Substitutions in a minibinder against an iron dependent repressor domain

The surface covered by this binder was a mostly helical stretch of greasy side chains, bordered by charged ones and by the beginning of the target chain. It belonged to the N-terminal DNA binding domain of an iron dependent repressor from Oscillospiraceae.

Target sequence: MKQRRVTHLRYLMTIYELGQVMPEVGAAAVARTLNVSCPSVTRMLGVLMGKGLVVRERYGKIYLTDSGFLLARGFQEKVCTLQRLIPAMDLCLTQEELLETACLLAAALPQHVLEKAGK

Starting binder, a minibinder of 87 residues: EESRKKEIIKKINELPDSFKGPVKDFVEVVLDEFEDDDDEDEILLLILLLLDAIFSSSGGPLSSKEFFKILVFFVVFIVLYRRRRRR

The binder met the target mainly through its second and fourth helices. All structures and binding outcomes here came from computation, and none was measured. Each mutant was made from the best design so far and compared with it.

1. E35Q with F73I left predicted binding about the same, and the starting design stayed. In a binder loop, Glu35 had rested against the target's Lys2, which glutamine only grazed. On helix 4, Phe73 had covered the target's Met89 and Leu91, whereas the smaller isoleucine just brushed Met89. Binder Glu33 picked up target Val6. Neither weakened contact seemed essential.

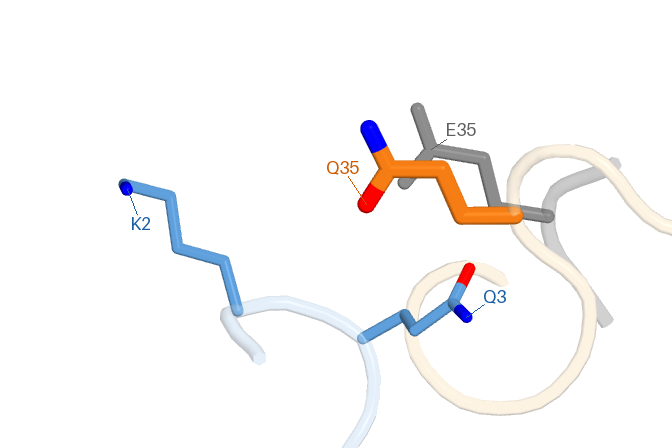
E35Q near the target's Lys2 and Gln3, with the old side chain gray, the new one orange and target residues blue. Here and below, any dashes link polar atoms that lie close in one sampled model; the discussion ignores those that don't recur across predictions.

2. The mutant carrying D32V, S64G, R83Y and R87Y suffered a large predicted loss and was dropped. It could not be placed reliably on the target, so only the old contacts offered clues. Binder Arg83 had formed salt bridges with the target's Glu96 and Glu100, which tyrosine cannot do, and glycine at 64 may have loosened helix 4. Binder Asp32 and Ser64 had touched the target only lightly, and Arg87 had no lasting contact.

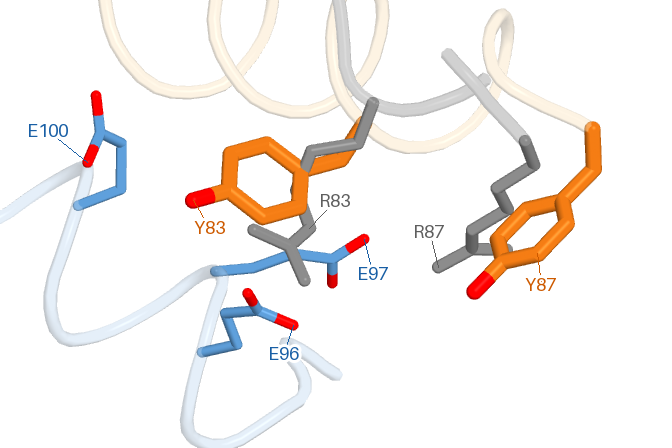
R83Y and R87Y, shown with the target's Glu96, Glu97 and Glu100.

3. F26Y and E33A together were predicted to bind far worse and were not kept. On helix 2, Phe26 had lain against the target's Ala108, but tyrosine found no stable partner, perhaps because its hydroxyl suited that nonpolar spot poorly. Alanine at 33 gave up the salt bridge to target Arg4, and binder Val29 lost target Ala107. New contacts from binder Phe34 and Val76 evidently did not compensate.

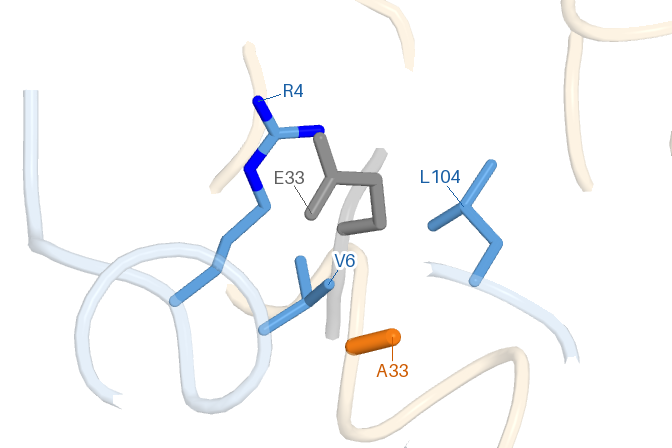
E33A beside the target's Arg4, Val6 and Leu104.

4. Combining E33D, L71F, V76R and R87H brought a large predicted loss, and the starting design remained. No trustworthy complex emerged. Binder Leu71 and Val76 had touched the target's Leu109 and Leu93, so a bulky ring and a charge were arriving among leucines. The shorter aspartate at 33 might also have struggled to reach target Arg4. The blame could not be divided.

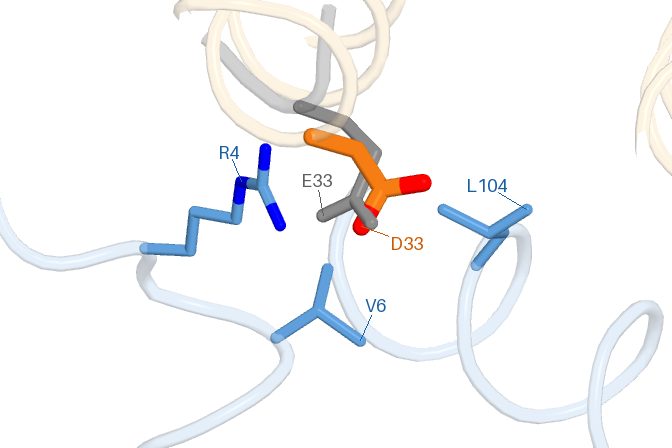
E33D with the target's Arg4, Val6 and Leu104.

5. With P22L, E33Q and S64A came a predicted gain, making this mutant the best design so far. Binder Pro22 had made no lasting contact, while leucine reached the target's Pro110 and Val113. Gln33 traded the salt bridge for a backbone hydrogen bond with target Arg4 and lay against Val6 and Leu104. Ala64 settled against target Lys116, which serine had only skimmed. Broader nonpolar contact plausibly helped, though no substitution could be credited alone.

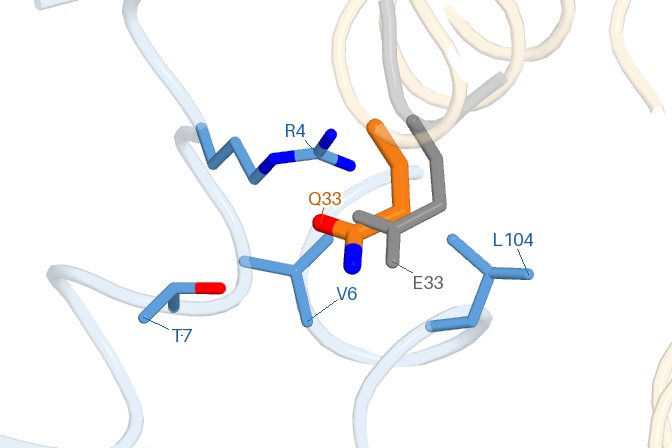
E33Q among the target's Arg4, Val6, Thr7 and Leu104.

6. The F26E and L80I mutant was predicted to bind far worse and was discarded. Its position on the target was uncertain. Glutamate put a charge where the binder's ring had met target Ala108, and isoleucine changed the shape of a side chain touching target Leu93 and Glu97. Both replacements of Phe26 had now accompanied large predicted losses, suggesting a need for a nonpolar group, although neither was tested alone.

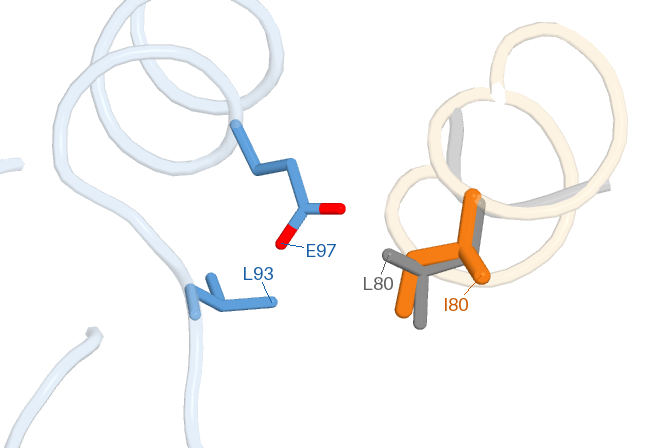
L80I next to the target's Leu93 and Glu97.

7. D32E plus L80R was predicted to bind better and became the best design so far. Binder Asp32 had hydrogen bonded to the backbone of target Arg5. Glutamate, one carbon longer, kept that bond, added a salt bridge to Arg5 and lay along Gln3 and Arg4. Binder Arg80 gave up leucine's contact with target Leu93, but formed a salt bridge with Glu97 and hydrogen bonds to the backbone of Leu91 and Cys92. Both long side chains apparently found complementary charges at the rim.

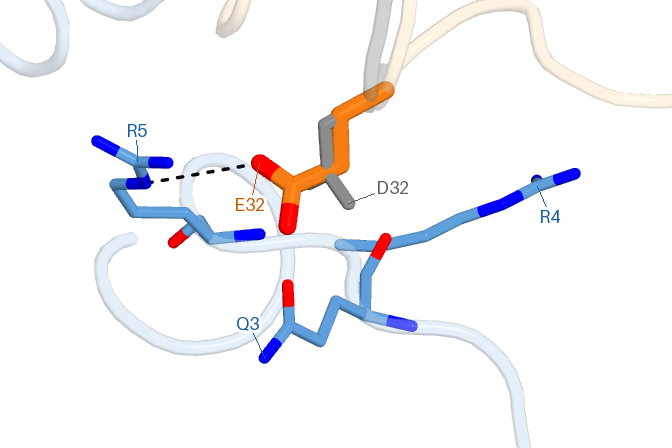
D32E alongside the target's Gln3, Arg4 and Arg5.

8. D25S, A53E, F68L and V75A gave a predicted gain, and all were carried forward in the best design so far. Unlike the aspartate before it, binder Ser25 hydrogen bonded to the backbone of target Ala108. Leu68 retained the target's Leu82 and Ala117 while exchanging Leu85 for Met89. Ala75 kept only Leu105, losing valine's contacts with Thr101 and Leu104, and position 53 stayed out of contact. Smaller side chains may have let the helices settle better, since binder Leu22 now reached Leu109, Phe26 reached Leu105, and Glu28 paired with Arg5.

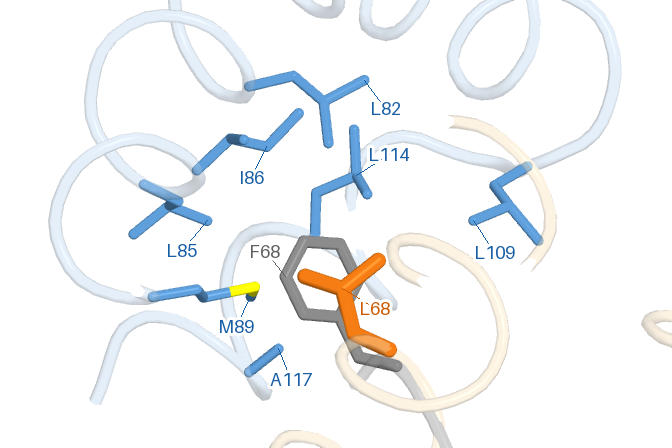
F68L with target residues including Leu82, Leu85, Met89 and Ala117.

9. A large predicted loss followed E32D, E35A, L71K and V76I, so none was retained. The binder shifted, and its Leu22 came away from the target's Leu109, Pro110 and Val113. Asp32 lost hold of target Arg5, and Ala35 lost Lys2. Lys71 only skirted the greasy patch around Leu109, probably a poor home for a charge. Ile76 kept valine's contacts and added target Leu91, making it a less obvious suspect.

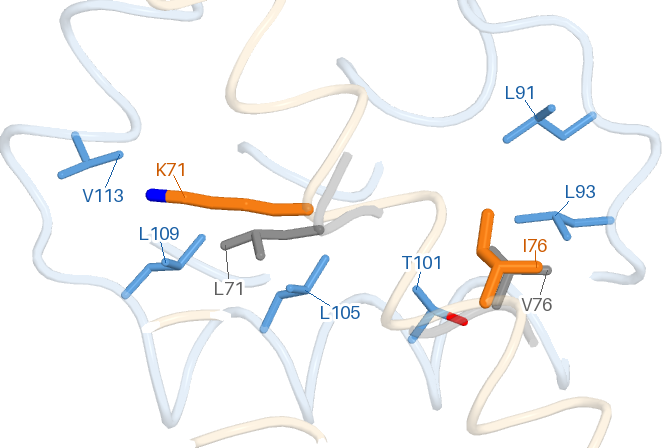
V76I and L71K with the target's Leu91, Leu93, Thr101, Leu105, Leu109 and Val113.

10. Predicted binding was essentially unchanged by A64M, L68A and K69R, and the best design so far stood. Binder Met64 kept target Lys116 and exchanged Ala117 for Val113. Shrinking residue 68 removed its contacts with target Leu82 and Met89, while Arg69 kept Met89 and added Ala117. Either this end of helix 4 was forgiving, or the gains and losses cancelled.

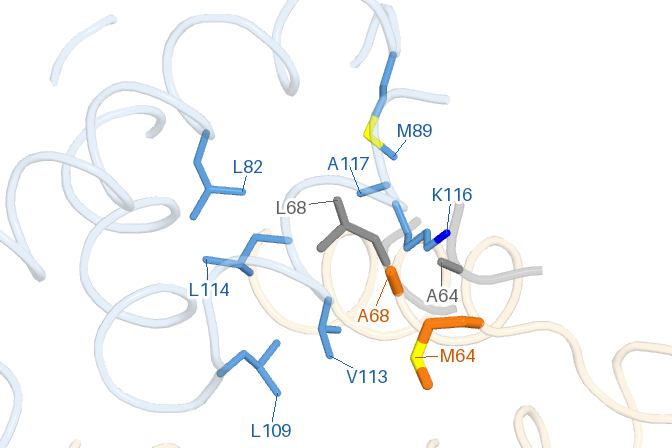
L68A and A64M with target residues including Leu82, Met89, Val113, Lys116 and Ala117.

11. V30Q with D41E was predicted to bind worse and was set aside. Neither original binder residue had a lasting target contact, and of the replacements only Gln30 grazed the target, at Leu104. Yet binder Phe26 lost Ala108, Glu28 lost its salt bridge to Arg5, and Val29 lost Leu104. A polar residue at 30 may have disturbed the seating of helix 2, an indirect effect that the contacts could not establish.

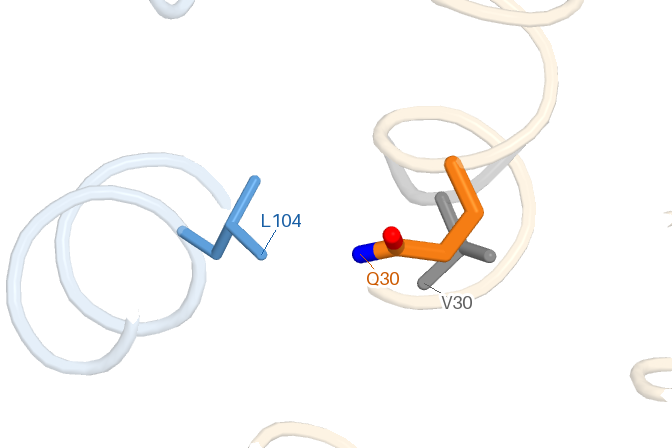
V30Q near the target's Leu104.

12. K69M and F73Y made no clear difference to predicted binding and were not adopted. Binder Met69 touched target Met89 as lysine had, and Tyr73 engaged Met89 and Leu91 more fully than phenylalanine. Binder Glu35 gained a salt bridge to target Arg4, while Leu68 lost Met89. Extra contact at this edge did not amount to a predicted gain.

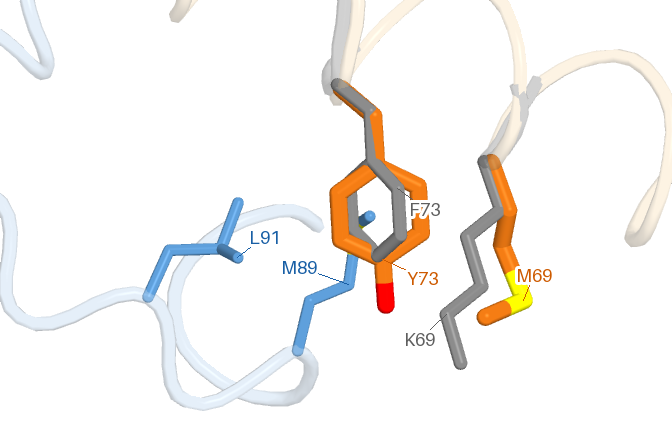
F73Y and K69M beside the target's Met89 and Leu91.

13. The K20R and V29T mutant was predicted to bind about as well, leaving the best design so far in place. Binder position 20 stayed clear of the target. Val29 had nestled among the target's Arg5, Leu104, Ala107 and Ala108. Threonine, similar in shape, kept Ala108 and hydrogen bonded to Arg5, possibly offsetting both the reduced packing and the loss of binder Glu28's salt bridge.

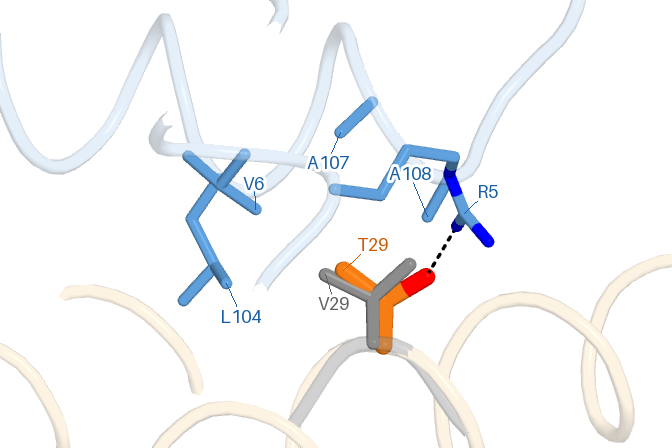
V29T among the target's Arg5, Val6, Leu104, Ala107 and Ala108.

14. E28N, E32D, A75R and R86Y produced a large predicted loss and were left behind. Binder positions 28 and 32 both lost their salt bridges to target Arg5, although Asp32 kept the backbone hydrogen bond. Tyr86 lost arginine's pairing with target Glu100. Arg75 lay against Thr101 and Leu104 in place of Leu105, and may have wedged helix 4 outward, since binder Val76 and Val79 both left Thr101.

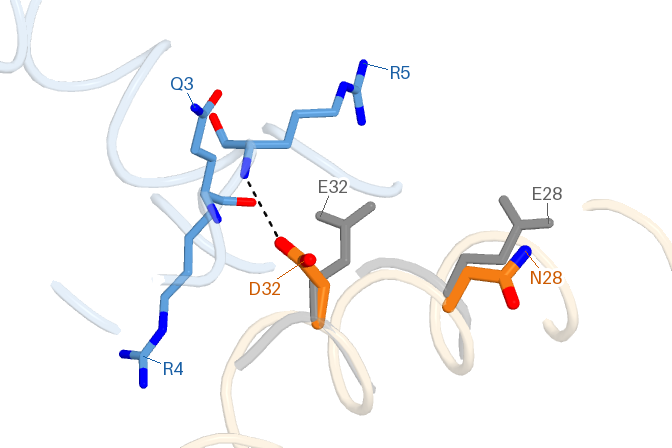
E32D and E28N with the target's Gln3, Arg4 and Arg5.

15. For I8V, S18E, K65A and F73K, predicted binding held roughly level, and the best design so far was retained. Binder positions 8 and 18 had no lasting target contact before or after. Ala65 touched target Ala117 just as lysine had, and Lys73 leaned on Leu91. Position 73 had now accommodated isoleucine, tyrosine and lysine, suggesting little selectivity there.

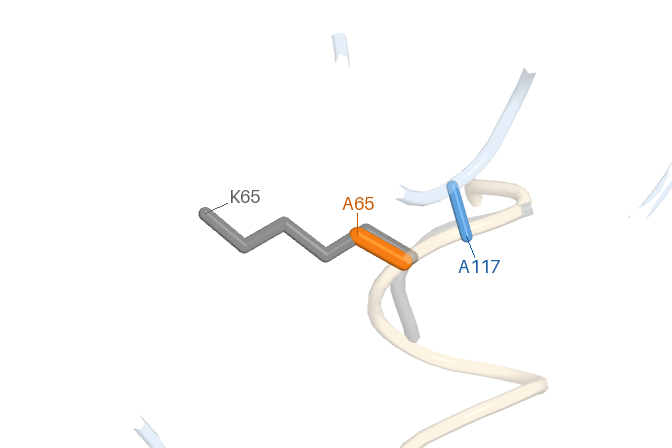
K65A next to the target's Ala117.

16. The mutant with E32L, A64S, L71R and A75Y was predicted to bind far worse and was not kept. It yielded no dependable binding arrangement. Binder Leu32 could not form a salt bridge with target Arg5, and Ser64 reversed an earlier substitution. Arg71 brought charge to the position facing target Leu109, and Tyr75 brought bulk to the one facing Leu105. Any of these could have contributed.

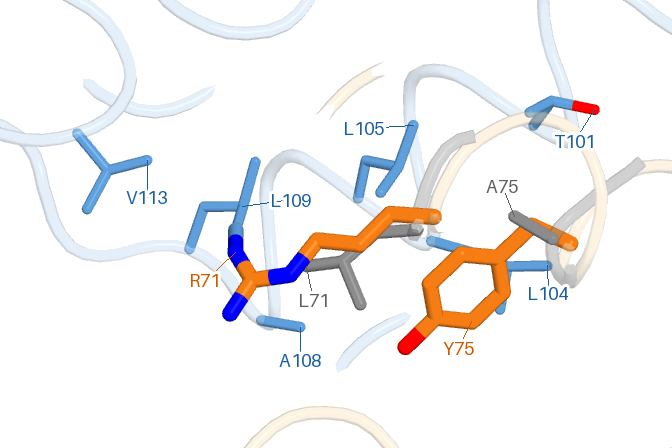
A75Y and L71R with the target's Thr101, Leu104, Leu105, Ala108, Leu109 and Val113.

The best design overall was mutant 8, predicted to bind far better than the start, with a confidently modelled interface. It carried P22L, D25S, D32E, E33Q, A53E, S64A, F68L, V75A and L80R.

Final binder sequence: EESRKKEIIKKINELPDSFKGLVKSFVEVVLEQFEDDDDEDEILLLILLLLDEIFSSSGGPLSAKEFLKILVFFAVFIVRYRRRRRR

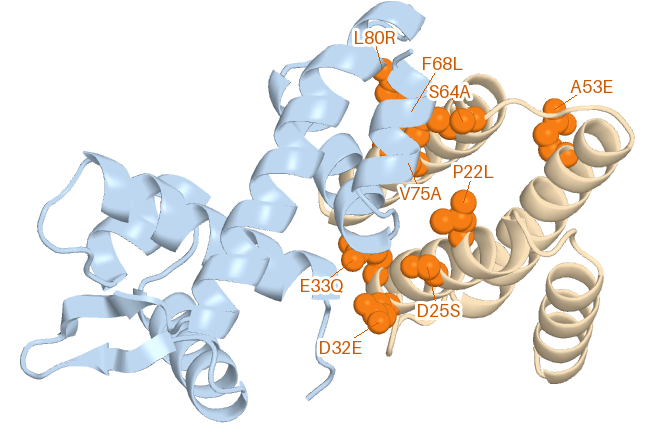
The whole final complex, with the target pale blue, the binder pale orange and side chains that differ from the start as orange spheres.

Because substitutions always came in groups, the preferences at single positions remained inferences. The predictions favored a nonpolar center: binder Leu22, Phe26 and Leu71 against the target's Leu105 to Val113 stretch, a small residue at 75, and valines at 76 and 79 near Thr101. Binder Val72, never varied, touched Ile86, Met89 and Leu105. Ser25 and Gln33 supplied hydrogen bonds involving backbone atoms.

At the rims, the predictions favored long, complementary charges: binder glutamates at 28 and 32 for target Arg5, and arginines at 80, 82, 83 and 86 for target Glu96, Glu97 and Glu100. Binder positions 64, 65, 68, 69 and 73 allowed some variety, and 29 accepted threonine. The changes to avoid, by these predictions, were added polarity at 26 or 30, charge or an aromatic ring at 71, bulk at 75, charge at 76, and shortening or neutralizing the side chains that paired with Arg5 and Glu100.